User: The target is an LppP/LprE family lipoprotein from Actinomycetes, possibly just one domain of it.

Its sequence is: MDFEWAPEQAELENYDNCAALSWILITARGGTVSTPWQIILFHQGEFIGTATYTSFGFYPNVSRIDDASIEVDYRYPLEGEGNAGASGSAISTFTYDEATGEVIHAGEFPPTQ

The starting design, a helical minibinder, is: NEEEDLRRLAVALAAFLQYYMNDPERRKTLTERLKGKSPREILEVAYEMLKEDGDEEFLDLLR

Modelled complex:
Amino acid sequence: MDFEWAPEQAELENYDNCAALSWILITARGGTVSTPWQIILFHQGEFIGTATYTSFGFYPNVSRIDDASIEVDYRYPLEGEGNAGASGSAISTFTYDEATGEVIHAGEFPPTQ
Amino acid sequence: NEEEDLRRLAVALAAFLQYYMNDPERRKTLTERLKGKSPREILEVAYEMLKEDGDEEFLDLLR
Repeated sequence: MDFEWAPEQAELENYDNCAALSWILITARGGTVSTPWQIILFHQGEFIGTATYTSFGFYPNVSRIDDASIEVDYRYPLEGEGNAGASGSAISTFTYDEATGEVIHAGEFPPTQ
Repeated sequence: NEEEDLRRLAVALAAFLQYYMNDPERRKTLTERLKGKSPREILEVAYEMLKEDGDEEFLDLLR
């Protein structure tokens, strides 16, 4: 699947070099409503990695829990629902673990497509 | 400045997603290379990789 990732559409406002965990959102251009999004994670301004191995096709609703933790509401179409409606919800949390220097995932991801 | 550095960071990250993160070998190498790096250090890595690959479009955007 060929996507053209679009830096001009990135959301940069939640980068924070003072936070234990902060993030940038990146998406592709020219796609359908299921254009992929990816979450890039930082610890005190330094790169950790992407939140997930794969990118997901709907805008991830990221909410900060605390300085080191975020909650992500991943949306996806339920059976019989077109891409314009995305009523499915998979809730994940990502927490920076100071003991290991890694991000700990809990919760669910959208079904594999 | 910091805003310009973040704009350039977005360019670098988009390039990484475009060309390197979908290949398991390249993903592993890139992730190890980037871990713990600041935005400016990430830009240095992106510049080196894009020059080696000859990607003029992303290189122009990094400027």

Where does it sit?

Advisor: Its first helix lies across the target's strand residues Ile24, Ile26, Ile40 and Phe47, with the target's Trp5, Pro7, Tyr15 and Tyr53 around them. All structures and binding effects here are computed, not measured, and may be mistaken.

User: How do L13I and Q18L alter the way the binder recognises the target?

Advisor: Predicted recognition worsens sharply. Binder Leu13 reaches target Ile24, Ile26, Ile40 and Phe47, whereas isoleucine, which branches nearer the backbone, keeps only Ile40 and Phe47. Binder Gln18 hydrogen-bonds to the backbone of target Phe3 and Trp5; leucine cannot, and rests against Met1 instead. Either loss could be responsible.

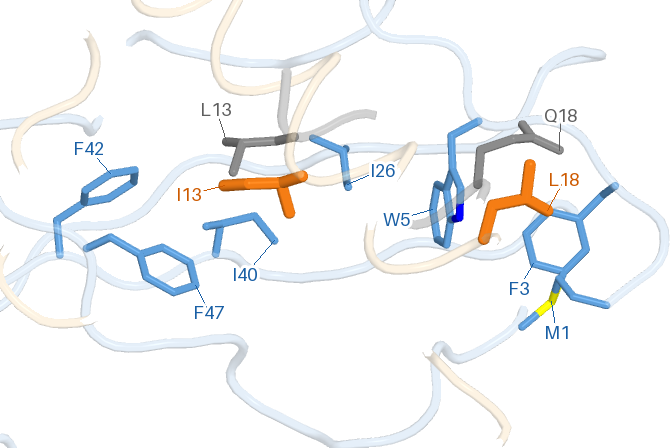
L13I and Q18L (old side chains gray, new ones orange) with target Phe3, Trp5, Ile26, Ile40 and Phe47 in blue. Dashes in these pictures mark polar contacts in a single prediction; the discussion ignores those that don't recur across predictions.

User: After R27F, T31H and P39A, how well does this binder bind?

Advisor: Probably about as well as before, so the start remains the reference. Binder Phe27 still meets target Tyr53 but lacks arginine's hydrogen bond to its backbone. Binder His31 gains target Gly49, while Ala39 largely gives up proline's contact with target Tyr15. These changes may be minor or may cancel.

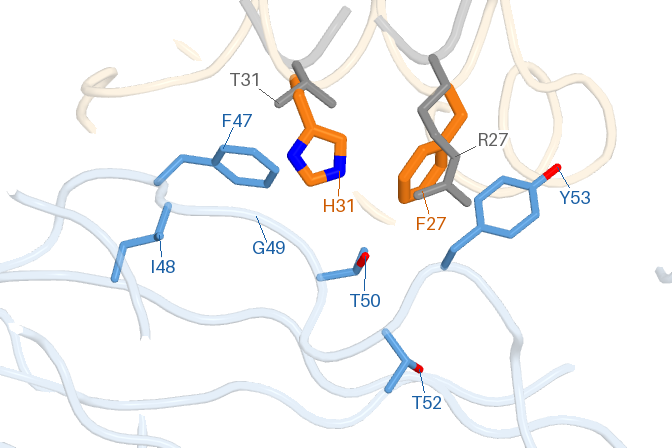
R27F and T31H with target Gly49 and Tyr53.

User: Would the K37R, I42R, F58V variant bind better or worse than the reference?

Advisor: Much worse, by prediction, with no reliable placement on the target. In the reference, binder Lys37 bonds to target Phe47 through its backbone, which arginine could also do, and binder Phe58 only grazes target Trp5. Binder Ile42 lies against Phe47, so a charge in that greasy spot is my main suspect.

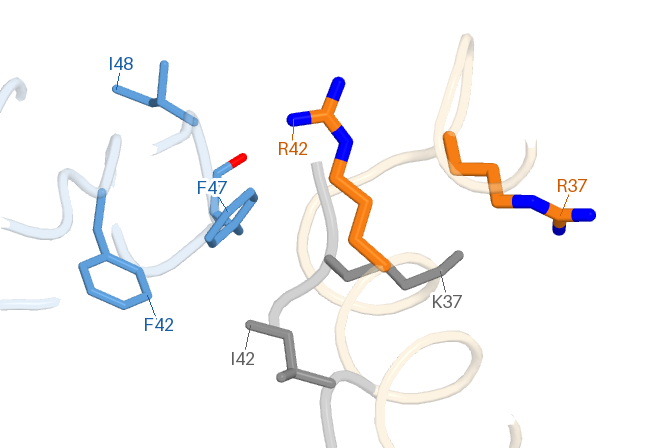
I42R and K37R, laid onto the earlier design's pose, with target Phe42, Phe47 and Ile48.

User: What do Y20R and K28E do to recognition?

Advisor: Recognition is predicted to improve, and this design becomes the reference. Binder Tyr20 has no lasting contact, but Arg20 hydrogen-bonds to target Thr50 and lies along Thr50 and Tyr53, which suits a long chain with a polar tip. Binder Phe16, Leu17 and Met21 also gain target Phe47, Ile40 and Phe3, respectively. Position 28 makes no steady contact either way, so arginine is the likelier cause, though not isolated.

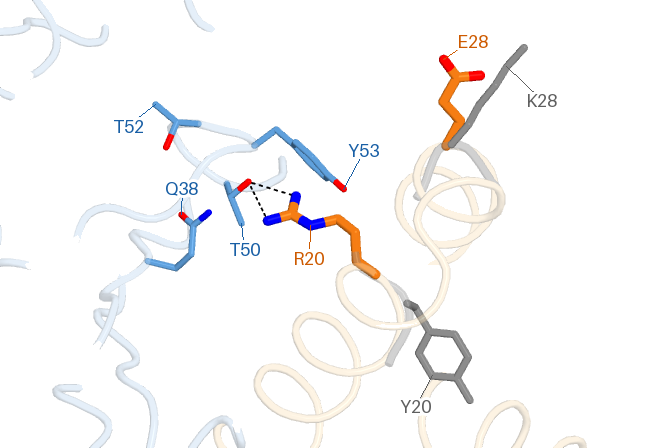
Y20R and K28E with target Thr50 and Tyr53.

User: With T31K, I42V and L59A, how well does it bind?

Advisor: Probably far less well. Binder Val42 still touches target Phe47, and positions 31 and 59 have little or no target contact before or after. Yet binder Leu9, Phe16 and Leu17 lose target Ile24, Phe47 and Ile40. Shrinking side chains 42 and 59 may loosen the binder's own core, but the contacts do not establish that.

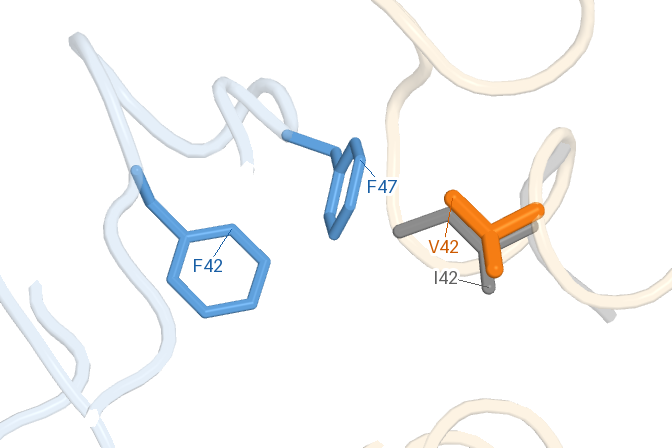
I42V with target Phe42 and Phe47.

User: Would L17F with L34E bind better or worse than the reference?

Advisor: Far worse in the model, which finds no convincing complex. Binder Leu17 fits among target Trp5, Ile26, Gln38 and Ile40, where a rigid ring may be too bulky. Binder Leu34 covers target Phe47, a poor partner for glutamate's charge. Both could contribute.

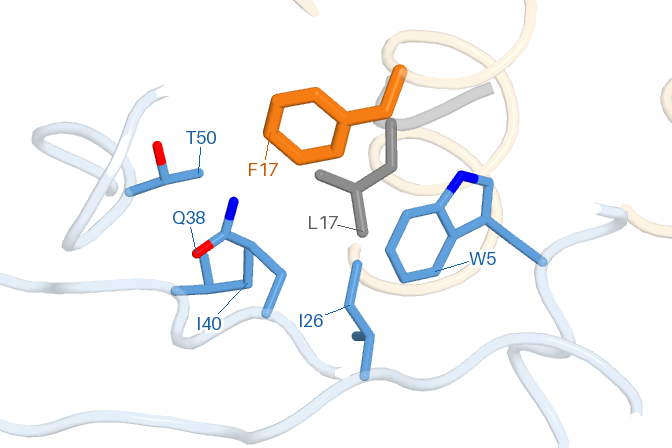
L17F with target Trp5, Ile26, Gln38 and Ile40.

User: How do M21Q, R27G and P39K change recognition?

Advisor: Computed recognition improves, and all three substitutions join the reference. Binder Gln21 keeps methionine's contacts with target Asp2 and Phe3, and its amide adds hydrogen bonds to the Phe3 backbone and to Trp5. Binder Gly27 gives up target Tyr53, while Lys39 touches target Tyr15 as proline does. The new hydrogen bonds are a plausible source of the gain.

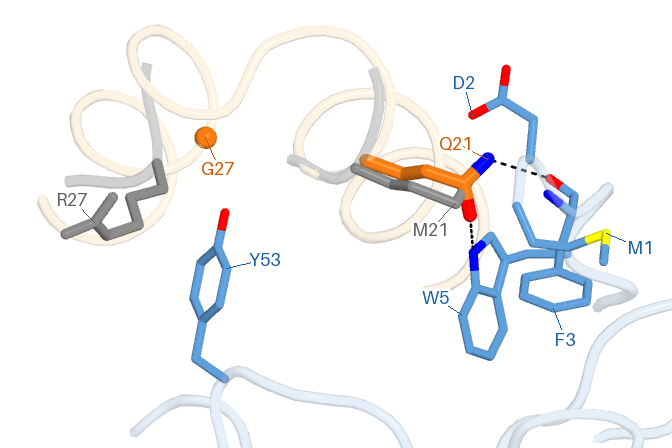
M21Q and R27G with target Asp2, Phe3, Trp5 and Tyr53.

User: After A14E and F16W, how well does it bind?

Advisor: Probably much less well. Binder Ala14 nestles against target Trp5 and Pro7, and glutamate loses Pro7. Binder Trp16 extends from target Phe47 to Gly49 and Thr50, but binder Leu9 and Leu13 lose target Ile24, and Leu17 loses Ile40. The larger side chains may lever the helix off the strands.

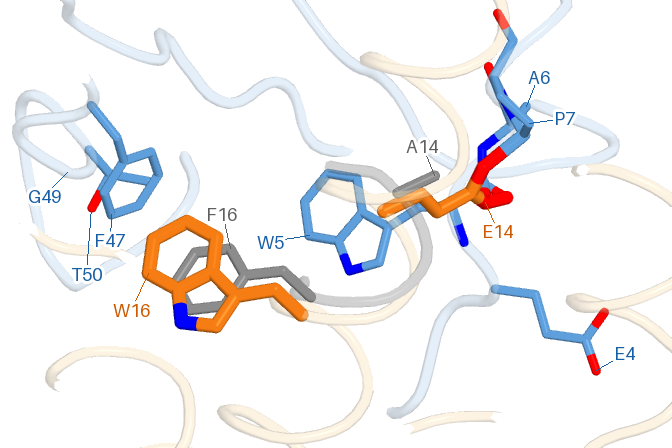
A14E and F16W with target Trp5, Pro7, Phe47, Gly49 and Thr50.

User: Would the A10G, L13F, I42F variant bind better or worse than the reference?

Advisor: Worse, according to the prediction. Binder Gly10 lacks the methyl group that meets target Pro7 and Leu12, and glycine tends to destabilise helices. Binder Phe13 and Phe42 keep the partners of the residues they replace, so the contacts show no clear fault there, although crowding is possible.

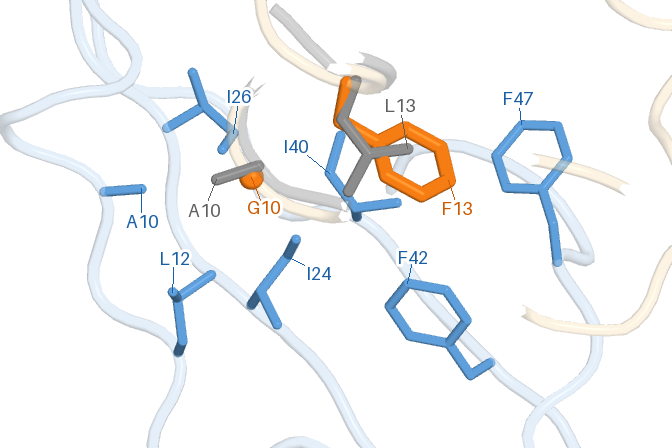
L13F and A10G with target Leu12, Ile24, Ile26, Ile40, Phe42 and Phe47.

User: How is recognition affected by L13R, R20M and K39T?

Advisor: It is predicted to deteriorate badly, leaving no trustworthy binding position. Arginine at binder position 13 would bury a charge among the target's isoleucines and phenylalanines, probably the largest cost. Binder Met20 also cannot reproduce arginine's hydrogen bond to target Thr50, and Thr39 shortens the side chain facing target Tyr15.

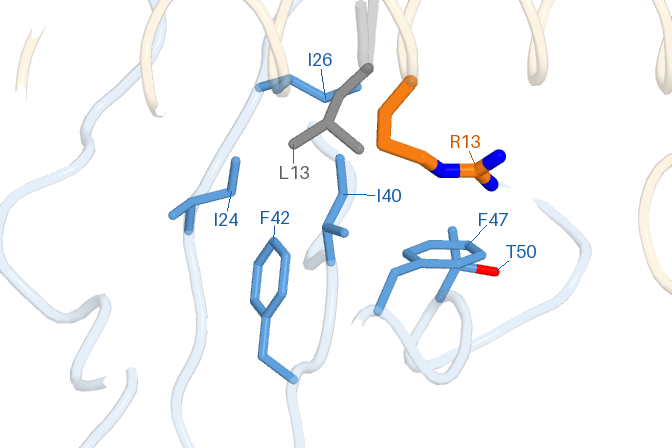
L13R with target Ile24, Ile26, Ile40, Phe42 and Phe47.

User: Given A14F, L34E and K39M, how well does it bind?

Advisor: Probably far less well than before. Binder Phe14 reaches target Phe3, Trp5 and Ile26, but it and binder Ala10 both lose target Pro7. As with glutamate at 14, this suggests a space suited to something small. Binder Met39 retains target Tyr15, and Glu34 retains Phe47, though its charge may be costly there.

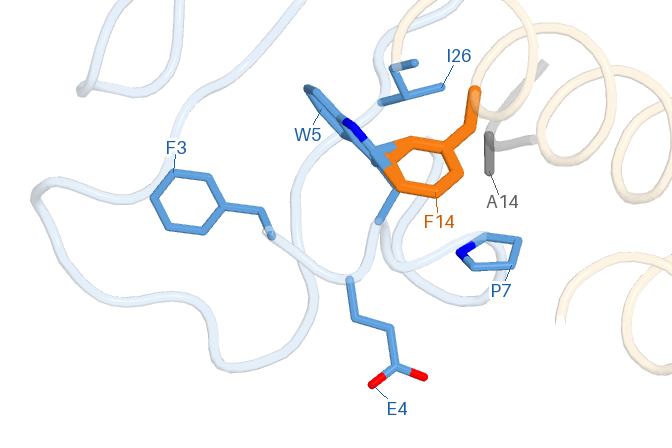
A14F with target Phe3, Trp5, Pro7 and Ile26.

User: Would F16L, T31K and S38N make it bind better or worse than the reference?

Advisor: Neither; the prediction is about the same, and the reference stands. Binder Leu16 preserves the nonpolar contact with target Phe47, which Lys31 now touches too. Binder Asn38, like serine, only brushes target Gly45 and Glu46. The hydrogen bond from binder Gln21 to target Trp5 disappears without evident net cost. T31K looks tolerable, which points to I42V or L59A in the earlier design containing it.

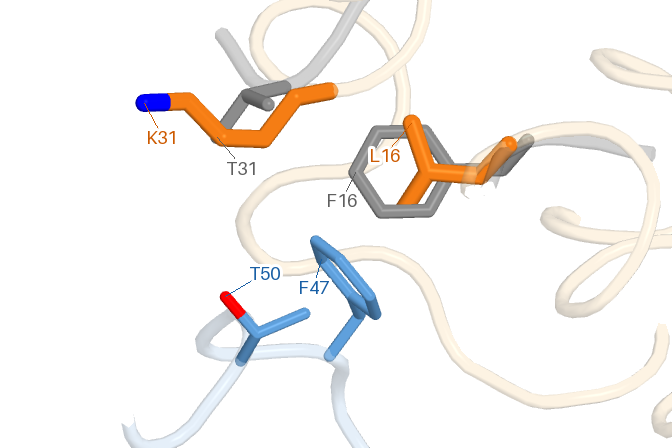
F16L and T31K with target Phe47 and Thr50.

User: How do V11Q, R20Y and G36P alter recognition?

Advisor: Modelled recognition becomes much worse. Returning binder position 20 to tyrosine forfeits target Thr50 and Tyr53. Binder Gly36 makes a backbone hydrogen bond with target Phe47, which vanishes with proline, a residue that has no amide hydrogen and restricts the loop. Binder Gln11 keeps valine's contact with target Pro7, so the other substitutions are likelier causes.

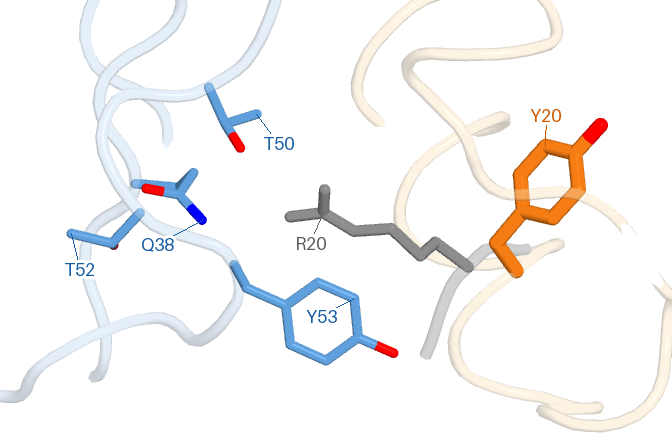
R20Y with target Gln38, Thr50, Thr52 and Tyr53.

User: After L6F, L9Q and F16M, how well does it bind?

Advisor: Probably about as well as before, so nothing is carried forward. Binder Phe6 keeps target Tyr15, and Met16 keeps Phe47. Binder Gln9 trades leucine's contacts with target Tyr15 and Ile24 for Phe42, while binder Ala10 loses Pro7 and Leu12. This end of the helix seems able to absorb some rearrangement.

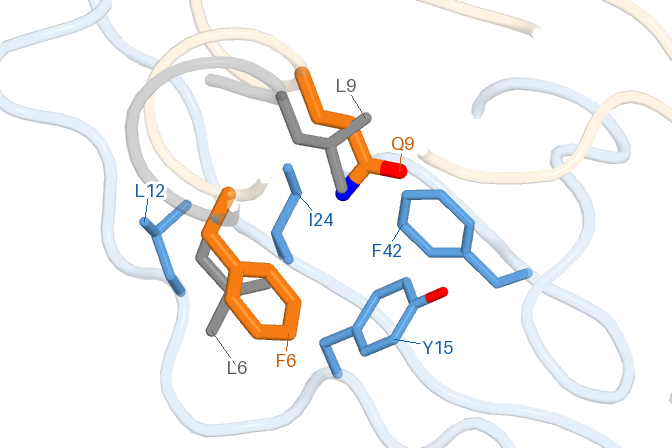
L9Q and L6F with target Leu12, Tyr15, Ile24 and Phe42.

User: Would the F16V, R20L, L61I variant bind better or worse than the reference?

Advisor: Much worse, as computed. Binder Val16 is apparently too short to reach target Phe47, and Leu20 loses Thr50 and Tyr53. Binder Leu13 also slips from target Ile24 and Phe42. Binder Leu61 only skims target Pro7, so losing that contact with isoleucine probably matters less.

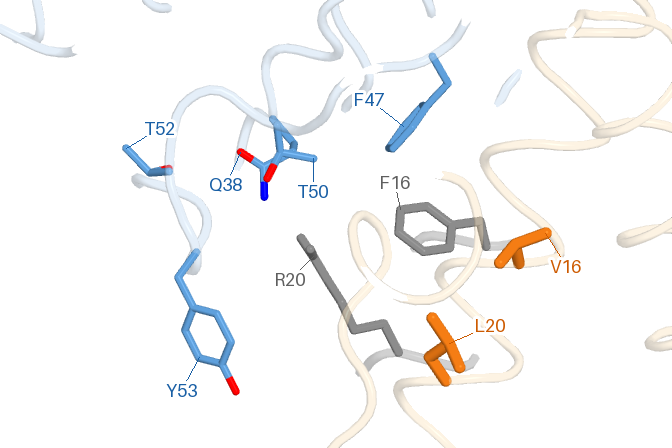
R20L and F16V with target Phe47, Thr50 and Tyr53.

User: What happens to recognition with Q18E and R20Y?

Advisor: It is expected to worsen. Binder Glu18 keeps the hydrogen bond to the target's Trp5 backbone but loses the one to Phe3, plausibly because glutamate lacks glutamine's hydrogen donor. It also puts a negative charge beside target Glu4. Binder Tyr20 again finds no steady partner, so both substitutions may contribute.

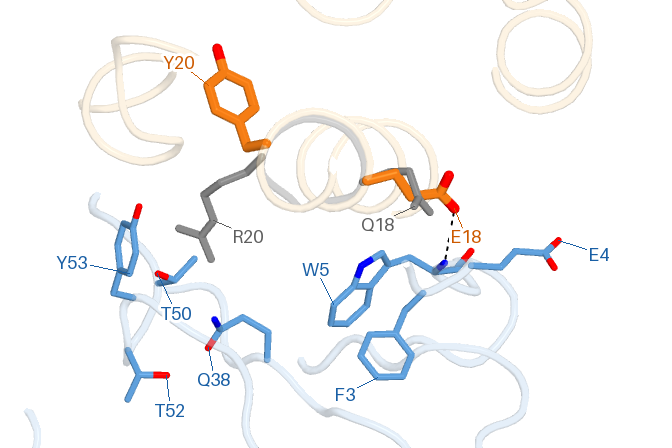
Q18E and R20Y with target Phe3, Glu4, Trp5, Thr50 and Tyr53.

User: Which design comes out best overall?

Advisor: The one carrying Y20R, K28E, M21Q, R27G and P39K. It has a confidently modelled interface and is predicted to bind better than the start.

Its sequence is: NEEEDLRRLAVALAAFLQYRQNDPERGETLTERLKGKSKREILEVAYEMLKEDGDEEFLDLLR

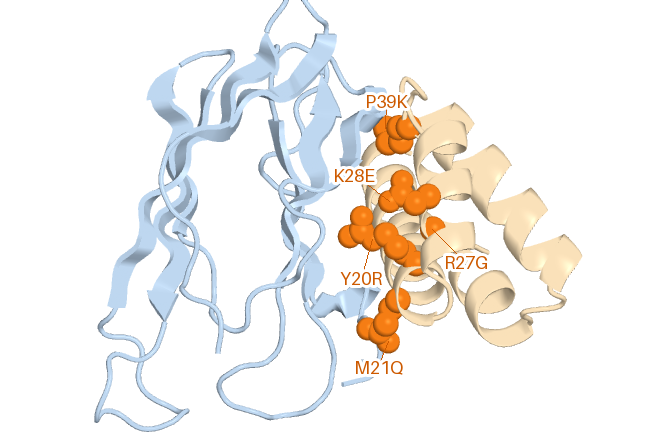
The whole final complex, with the target pale blue, the binder pale orange and side chains that differ from the start as orange spheres.

User: What does this target want from a binder?

Advisor: The predictions favor a nonpolar centre with hydrogen bonds at its edge, though substitutions come in groups, so individual roles are inferred. Binder Leu13 and Leu17 cover the target's strand isoleucines, and small Ala14 fits against target Trp5 and Pro7. Around target Phe47, the favored binder residues are Leu34, Ile42 and phenylalanine, leucine or methionine at 16, with Gly36 and Lys37 supplying backbone bonds.

At the edge, the predictions favor binder Gln18 and Gln21 for bonding to target Phe3 and Trp5, and Arg20 for Thr50 and Tyr53. Binder positions 6, 9, 27, 31 and 39 appear more forgiving. They disfavor charges at binder positions 13, 34 and 42, extra bulk at 14 and 17, proline at 36, and replacements that remove the hydrogen bonds from 18 or 20.